# Designing a nanobody against NapD

The target is the chaperone NapD, from Pseudomonadota: MNLCSMVLNARPAQAAAVRTRLEAIEGVEVHAVSDTGRLVLTLEHPDRTYYAETMMQMHNVAGVLSAALIYEFHDEQEVTQKEVSQ

The starting nanobody, numbered sequentially along its chain: QVQLVESGGGLVRPGGSLRLSCAASGSSIDDYFLGWYRQAPGKQRELVARIFSERTAVYADSVKGRFTISRDNAKNAVYLQMNSLKPEDTAVYYCNANDFFDGELEYWGQGTQVTVSS

Predicted starting complex, target first:
């Protein structure tokens, strides 16, 4: 299993359209949209290549101004991505 | 601020079932990802299950197929149904809430003891 949560930013006026575009992506679920244009989503997919490529392309979705990875879960183990350092 | 209180722990024989409850107060859980973690003596706290929506949850490999996490936003609560319990499931179980938008805003309950023993 490959899962992450992300916070994306869009202009508030475009947030509904951005949500629709994001929800069309296989494995994406949008959980919340704030009044300031922040969108919280999860991406889940069993194919590691699709997952990695889709995550890398989030900032390229039309209307997305920025994307931040918050949480990851792979191979039944948590990975917190806020500032991973080992 | 959200406050979390676990209940439903206890002593059960191997193969038995328990249902843990986590009651939230102070804030609605609507804007939080919720989870259950556990800690056995001498071990680090580990993920058991985390729920992202009513349709999306993750499970540790050791509990997959036996445990089910669920949330009830109307009751401001999260649950863990534990079936086919094993001695290895003996631990203190903690409820966790993590804010949707701020990954550093994280809250923990005080824990409930689960003991699986003959």
């Amino acid at each position: 299993m490959n899962l992450c949560s992300m916070v994306l930013n869009a202009r508030p006026a475009q947030a509904a359209a951005v949500r629709t575009r994001l929800e069309a992506i296989e494995g994406v679920e949008v959980h919340a949209v704030s009044d300031t244009g922040r969108l919280v989503l999860t991406l889940e997919h069993p194919d590691r290549t699709y997952y990695a490529e889709t995550m890398m392309q989030m900032h390229n979705v039309a209307g997305v101004l920025s994307a931040a990875l918050i949480y990851e879960f792979h191979d039944e183990q948590e990975v917190t991505q806020k500032e991973v350092s080992q | 601020q959200v406050q979390l209180v676990e209940s439903g722990g206890g002593l059960v024989r191997p193969g038995g079932s328990l249902r843990l409850s986590c009651a939230a107060s102070g804030s609605s859980i609507d804007d939080y990802f919720l989870g259950w973690y556990r800690q056995a003596p001498g071990k680090q706290r580990e993920l058991v299950a985390r729920i992202f929506s009513e349709r999306t949850a993750v499970y540790a490999d050791s509990v997959k197929g036996r445990f089910t996490i669920s949330r009830d936003n109307a009751k401001n609560a999260v649950y863990l149904q534990m079936n086919s319990l094993k001695p290895e499931d003996t631990a203190v179980y903690y409820c966790n809430a993590n804010d949707f938008f701020d990954g550093e805003l994280e809250y923990w309950g005080q824990g409930t003891q689960v003991t699986v023993s003959s």

All structures and binding effects here are computed rather than measured, and could be wrong.

## Variant 1

What is the expected effect of the binder mutations Tyr59Val and Phe100Tyr? Binding is likely much impaired relative to the starting sequence.

In CDR3, Phe100 packs against target His31, Ala32 and Val40, while Tyr59 in CDR2 only grazes the target. The variant has no reliable docked structure. The added hydroxyl may suit that patch poorly, though either mutation could be responsible.

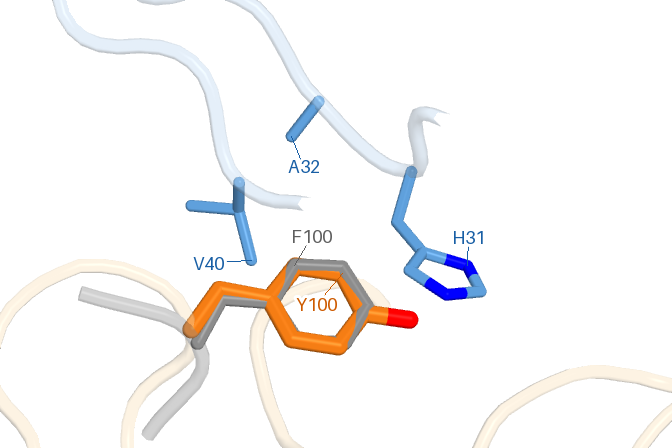
Phe100Tyr near target His31, Ala32 and Val40, with the old side chain gray, the new one orange and target residues blue. Throughout, dashed lines are the polar contacts of just the one model drawn; only those that persist from model to model count as bonds in the text.

## Variant 2

Does a binder with Ser53Lys and Phe100Val bind better or worse? Far worse, by prediction.

Ser53 in CDR2 hydrogen-bonds to target Glu29. Lysine offers a complementary charge but is much longer, and valine may be too short to replace Phe100. No convincing complex emerges.

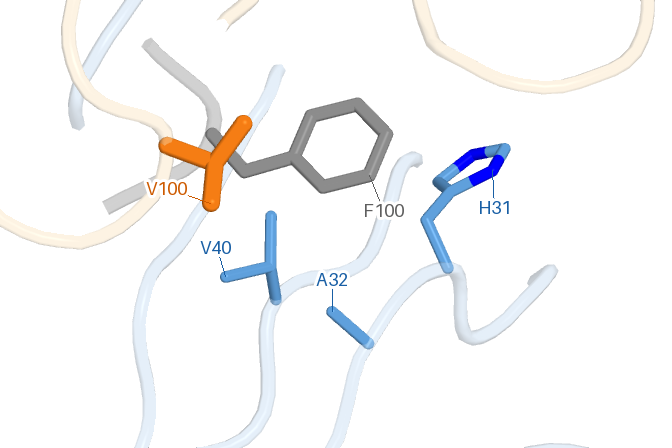
Phe100Val beside target His31, Ala32 and Val40.

## Variant 3

Do Arg50Lys and Ala57Gly strengthen the binder's hold? No, predicted binding gets much weaker.

Both sit in CDR2, where Arg50 lies against target Tyr71 and Ala57 brushes target Met1. Lysine keeps the charge but lacks arginine's flat guanidinium group, and glycine may loosen the backbone. Either could explain the uncertain docking.

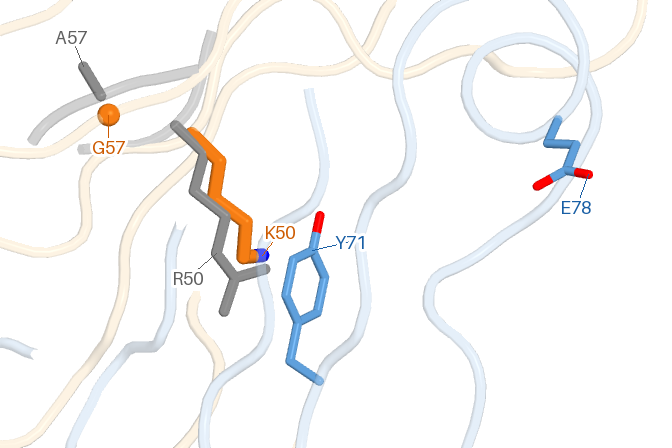
Arg50Lys and Ala57Gly, with target Tyr71 and Glu78.

## Variant 4

Would Phe52Arg with Ala57Phe be a gain or a loss? A large predicted loss.

Phe52 in CDR2 rests on target Leu3, Thr42 and Tyr71. Arginine brings charge to this largely nonpolar surface, a plausible reason the variant finds no clear placement. The extra bulk at binder position 57 may also matter.

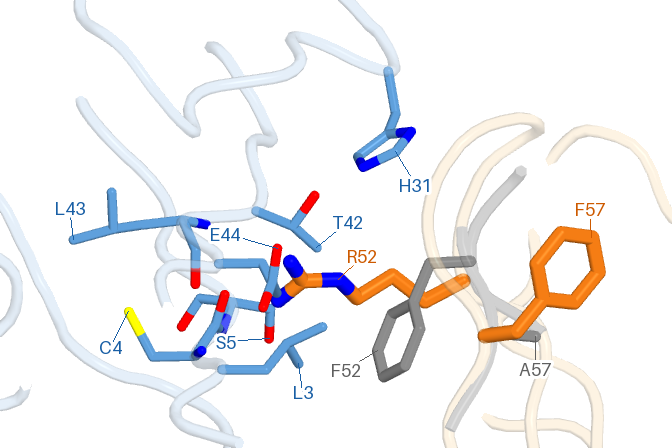
Phe52Arg and Ala57Phe, laid onto the earlier design's pose, near target Leu3, Ser5, His31 and Thr42.

## Variant 5

Up, down or flat: binding after Ala57Trp and Phe101Glu? Sharply down, in the prediction.

Phe101 in CDR3 packs against target Ala32, Ser34, Arg38 and Val40. Glutamate could in principle pair with that arginine, but it gives up the ring's broad contact. With a bulky Trp57 also in the binder, no dependable binding mode appears.

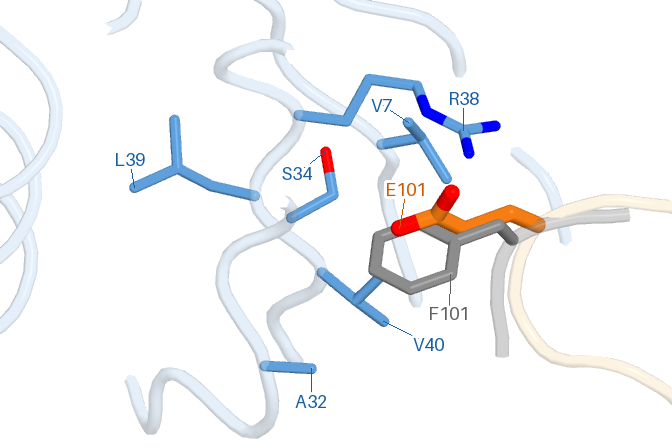
Phe101Glu, laid onto the earlier design's pose, amid target Ala32, Ser34, Arg38 and Val40.

## Variant 6

What should we expect from Ser53Gly and Phe101Ile? Binding is likely far weaker than the starting sequence's.

Glycine removes the hydroxyl facing target Glu29. Isoleucine keeps binder position 101 hydrophobic, but is branched where phenylalanine is flat. The docking is unresolved, and the two effects can't be separated.

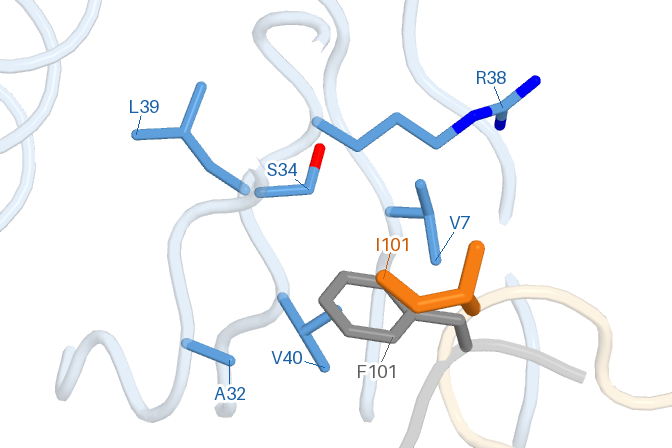
Phe101Ile among target Ala32, Ser34, Arg38 and Val40.

## Variant 7

Is a binder carrying Ser53Tyr and Phe101Leu better or worse? Much worse; computed binding drops steeply.

Again there is no trustworthy complex. Leucine may fill Phe101's place no better than isoleucine does, or tyrosine may be too large for serine's spot beside target Glu29.

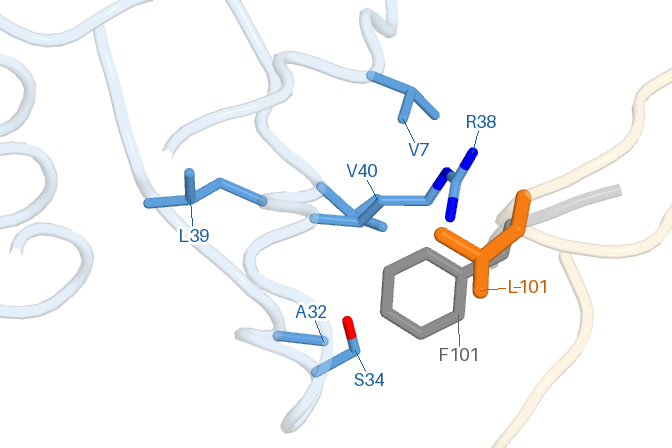
Phe101Leu with target Ala32, Ser34, Arg38 and Val40.

## Variant 8

Do Phe52His and Glu104Asp tighten binding? No, it is predicted to weaken greatly.

Histidine offers a smaller, more polar ring to target Leu3, Thr42 and Tyr71. Aspartate shortens a CDR3 side chain that leans on target Lys82. Both changes look modest, yet the binder no longer settles into a clear position.

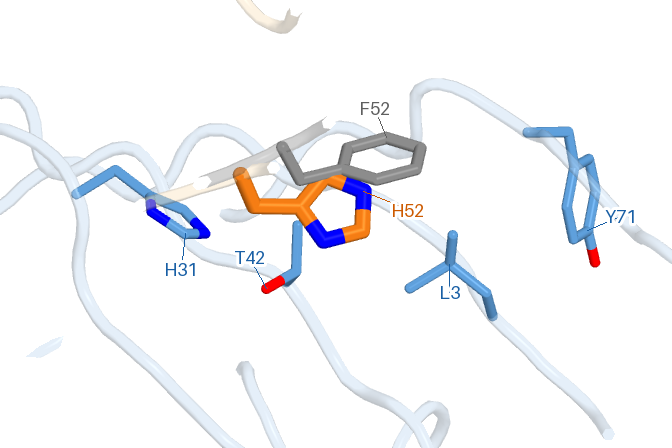
Phe52His near target Leu3, His31, Thr42 and Tyr71.

## Variant 9

Are Thr56Leu and Leu105Ile a gain or a loss? A predicted gain, and this variant becomes the parent sequence.

In CDR2, Thr56 hydrogen-bonds to target Glu29, whereas Leu56 packs against target Leu3, Thr42 and Glu44. That extends the nonpolar contact made by the binder's Phe52, which may be worth more than the lost bond. Position 105 in CDR3 makes no lasting contact either way, so Leu56 is the likelier cause, though it isn't tested alone.

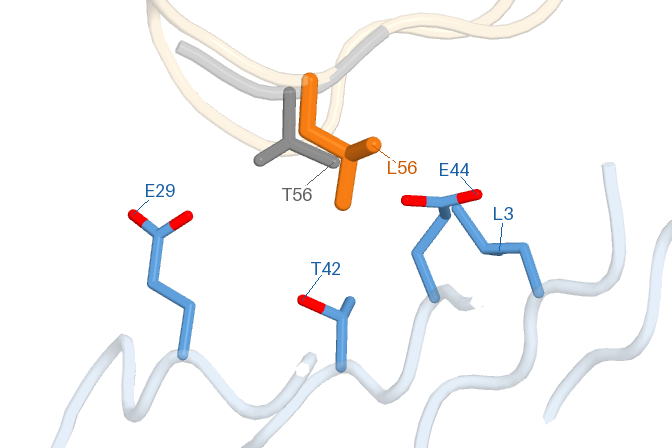
Thr56Leu with target Leu3, Glu29, Thr42 and Glu44.

## Variant 10

Which way does binding move after Arg50Glu and Phe101Tyr? Far down from the parent sequence, by prediction.

Glutamate reverses the charge beside target Tyr71. Tyrosine adds a hydroxyl to Phe101, which in the parent both packs against target Arg38 and makes a backbone hydrogen bond to it. No credible complex forms, and either change might account for that.

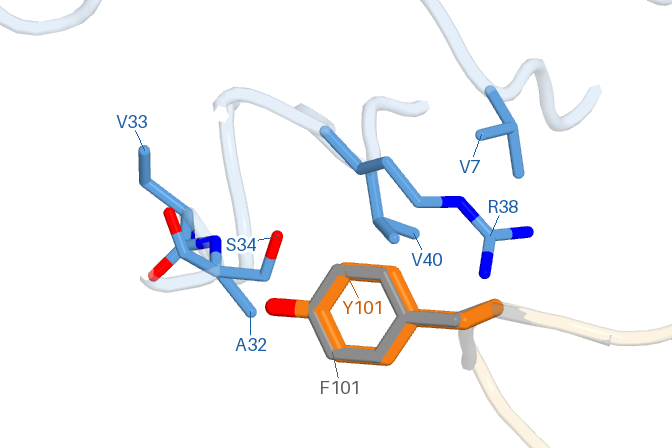
Phe101Tyr, laid onto the earlier design's pose, near target Ala32, Ser34, Arg38 and Val40.

## Variant 11

What is the expected outcome of Ser28Thr and Phe100Met? Binding is likely improved, and both mutations join the parent sequence.

Met100 keeps the packing on target His31 and Val40 but drops Ala32. Position 28 in CDR1 has no persistent contact before or after, so the contacts don't explain the gain. Perhaps a long, flexible, nonpolar chain fits here more comfortably than phenylalanine, tyrosine or valine.

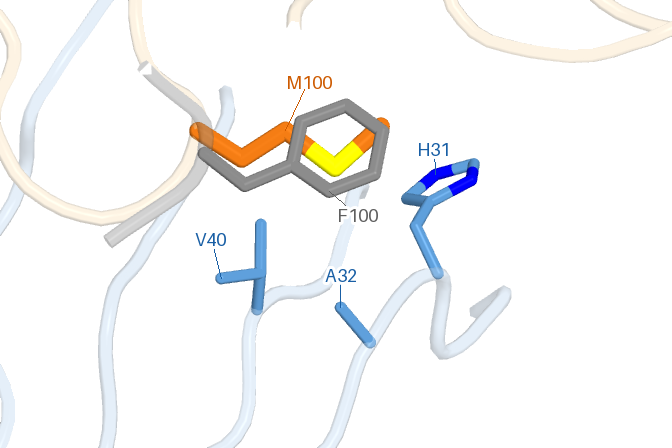
Phe100Met beside target His31, Ala32 and Val40.

## Variant 12

Would Arg50Leu and Phe52Leu make a better or worse binder? A far worse one, as modelled.

The binder's Arg50 and Phe52 both touch target Tyr71, and Phe52 also makes a backbone hydrogen bond to target His31. Two leucines leave the docking in doubt, suggesting that hydrophobicity alone can't replace these longer, flat-ended side chains.

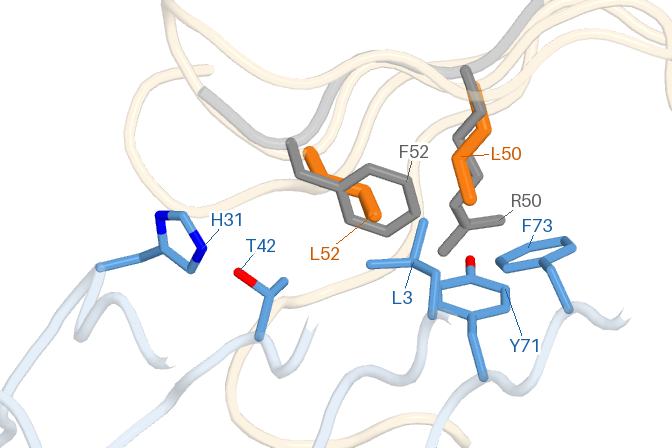
Arg50Leu and Phe52Leu, with target Leu3, His31, Thr42, Tyr71 and Phe73.

## Variant 13

Do Ile29Leu and Arg55Ser strengthen binding? Yes, it is predicted to strengthen, and both are carried forward.

Arg55 in CDR2 forms a salt bridge with target Glu29, which serine hardly reaches. The binder's position 29, in CDR1, has no stable contact in either form. Elsewhere, framework Tyr37 gains a hydrogen bond to target Glu78 and packing on Glu78 and Lys82, while framework Lys64 loses a salt bridge to target Asp75. Tyr37's contacts may outweigh the lost bridges, but which mutation brings them about is unclear.

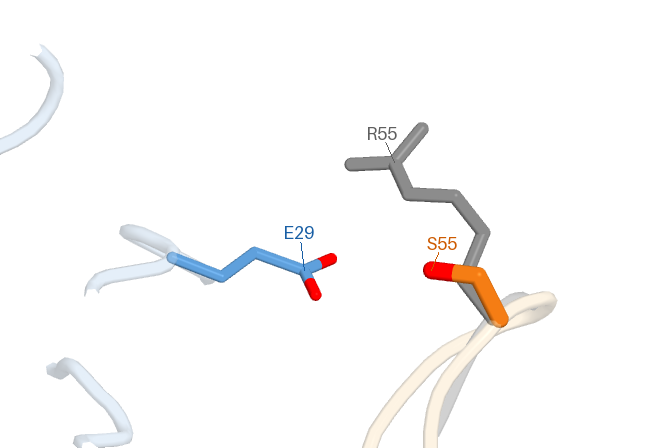
Arg55Ser next to target Glu29.

## Variant 14

Is Leu56Gly with Asn96Pro a gain or a loss? A heavy loss in computed binding.

Glycine strips away the packing on target Leu3, Thr42 and Glu44. Asn96 in CDR3 only skims target Lys82, but proline could distort the base of the loop. The variant has no well-defined binding position.

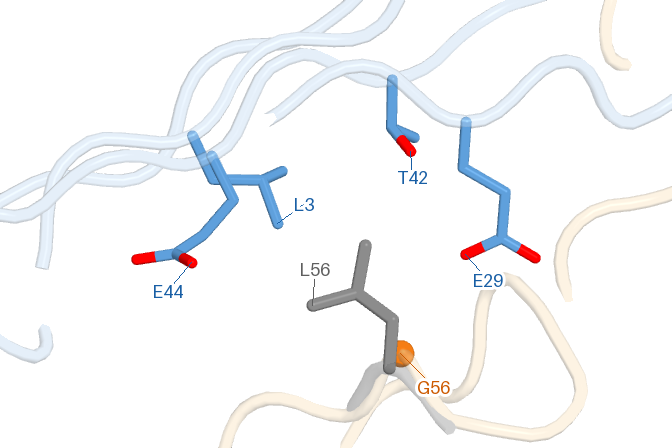
Leu56Gly, laid onto the earlier design's pose, near target Leu3, Glu29, Thr42 and Glu44.

## Variant 15

Up, down or flat after Arg50Leu and Phe52Ile? Predicted binding goes a long way down.

Arg50 now sits near target Lys82, so leucine should remove some charge repulsion. Yet the complex can't be modelled reliably. As in variant 12, changing both partners of target Tyr71 probably costs too much.

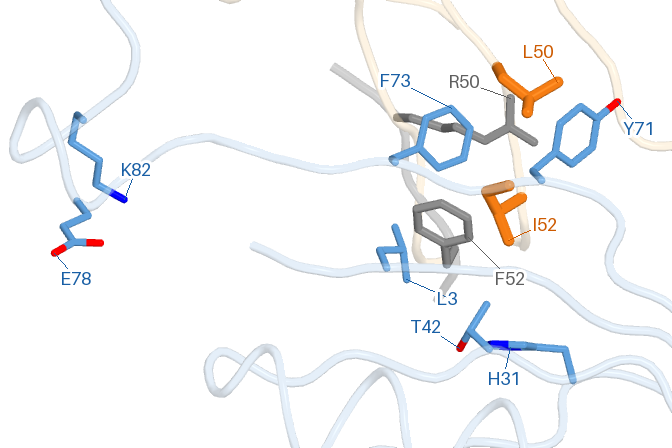
Arg50Leu and Phe52Ile, with target Leu3, Thr42, Tyr71 and Lys82.

## Variant 16

How are Leu56Thr and Glu106Ser expected to compare with the parent sequence? Binding is likely impaired.

Thr56 recovers the hydrogen bond to target Glu29 but gives up leucine's packing. Ser106, in CDR3, loses glutamate's salt bridge to target Lys82. The binder shifts, and its Tyr37 lets go of target Glu78 and Lys82. Its Lys64 regains target Asp75, though its Asp61 also nears that like charge. The result fits a preference for Leu56, without separating it from the role of Glu106.

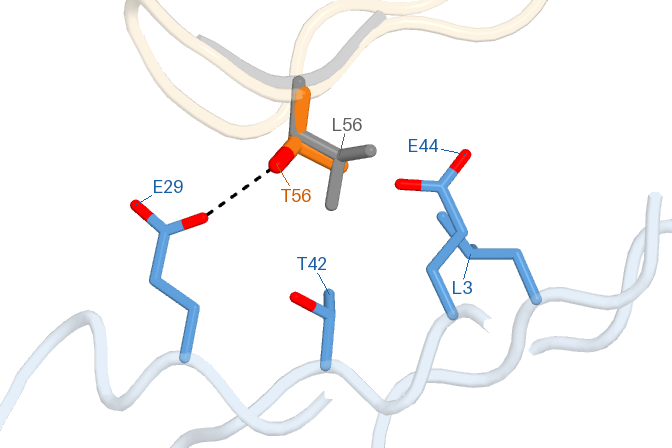
Leu56Thr with target Leu3, Glu29, Thr42 and Glu44.

## Variant 17

Does a binder with Asn96Gln and Met100Asn fare better or worse? Far worse, by prediction.

The shorter, polar Asn100 keeps target Val40 but loses His31, and Gln96 loses the faint contact with target Lys82. The binder's Tyr37 again disengages, while its Asp61 and Lys64 approach target Asp75. Position 100 seems to need nonpolar reach, although Gln96 may share the blame.

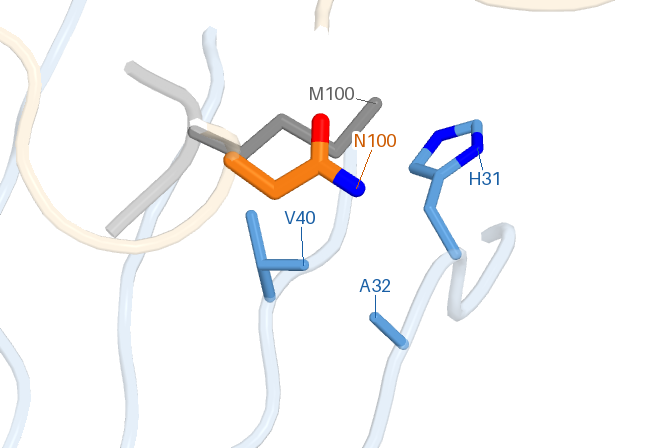
Met100Asn beside target His31, Ala32 and Val40.

## What NapD wants from a binder

The best design is variant 13, predicted to bind far better than the start and with a confidently modelled interface: QVQLVESGGGLVRPGGSLRLSCAASGSTLDDYFLGWYRQAPGKQRELVARIFSESLAVYADSVKGRFTISRDNAKNAVYLQMNSLKPEDTAVYYCNANDMFDGEIEYWGQGTQVTVSS

It carries Ser28Thr, Ile29Leu, Arg55Ser, Thr56Leu, Phe100Met and Leu105Ile.

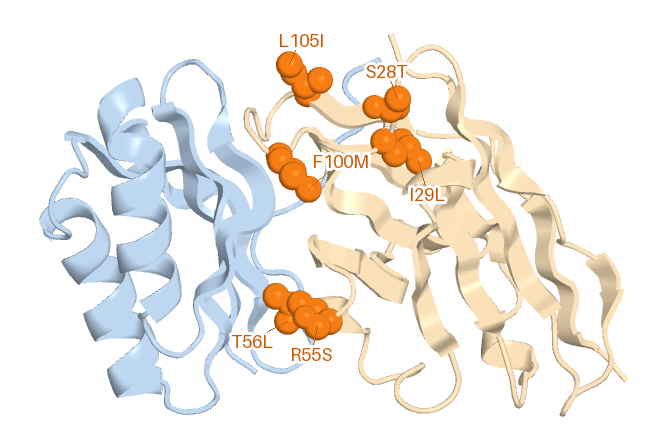
The final complex, with the target pale blue, the binder pale orange and side chains that differ from the start as orange spheres.

Every mutation was tested with a partner, so preferences at single positions are inferences. The predictions favor covering the target's strands with well-fitted, mostly nonpolar side chains. That means Phe52 and Leu56 over target Leu3 and Thr42, Phe33 and a flexible Met100 over target His31 and Val40, and Phe101 against target Ala32, Ser34, Arg38 and Val40. They also favor keeping Arg50 on target Tyr71 and a small hydrogen-bonding Ser53 at target Glu29.

Toward the target's C-terminal end, the favored design is more polar. The binder's Tyr37 hydrogen-bonds to target Glu78, its Lys64 pairs with target Glu76, and its Asn98 and Glu106 engage target Lys82. Framework Leu47 and Trp108 add packing on target Phe73 and Val84, respectively.

The predictions argue against replacing the binder's Arg50, Phe52, Ser53 or Phe101, even with similar residues, and against short or polar side chains at positions 56 and 100. They give little reason to chase extra bonds to target Glu29, since two improved variants each give one up.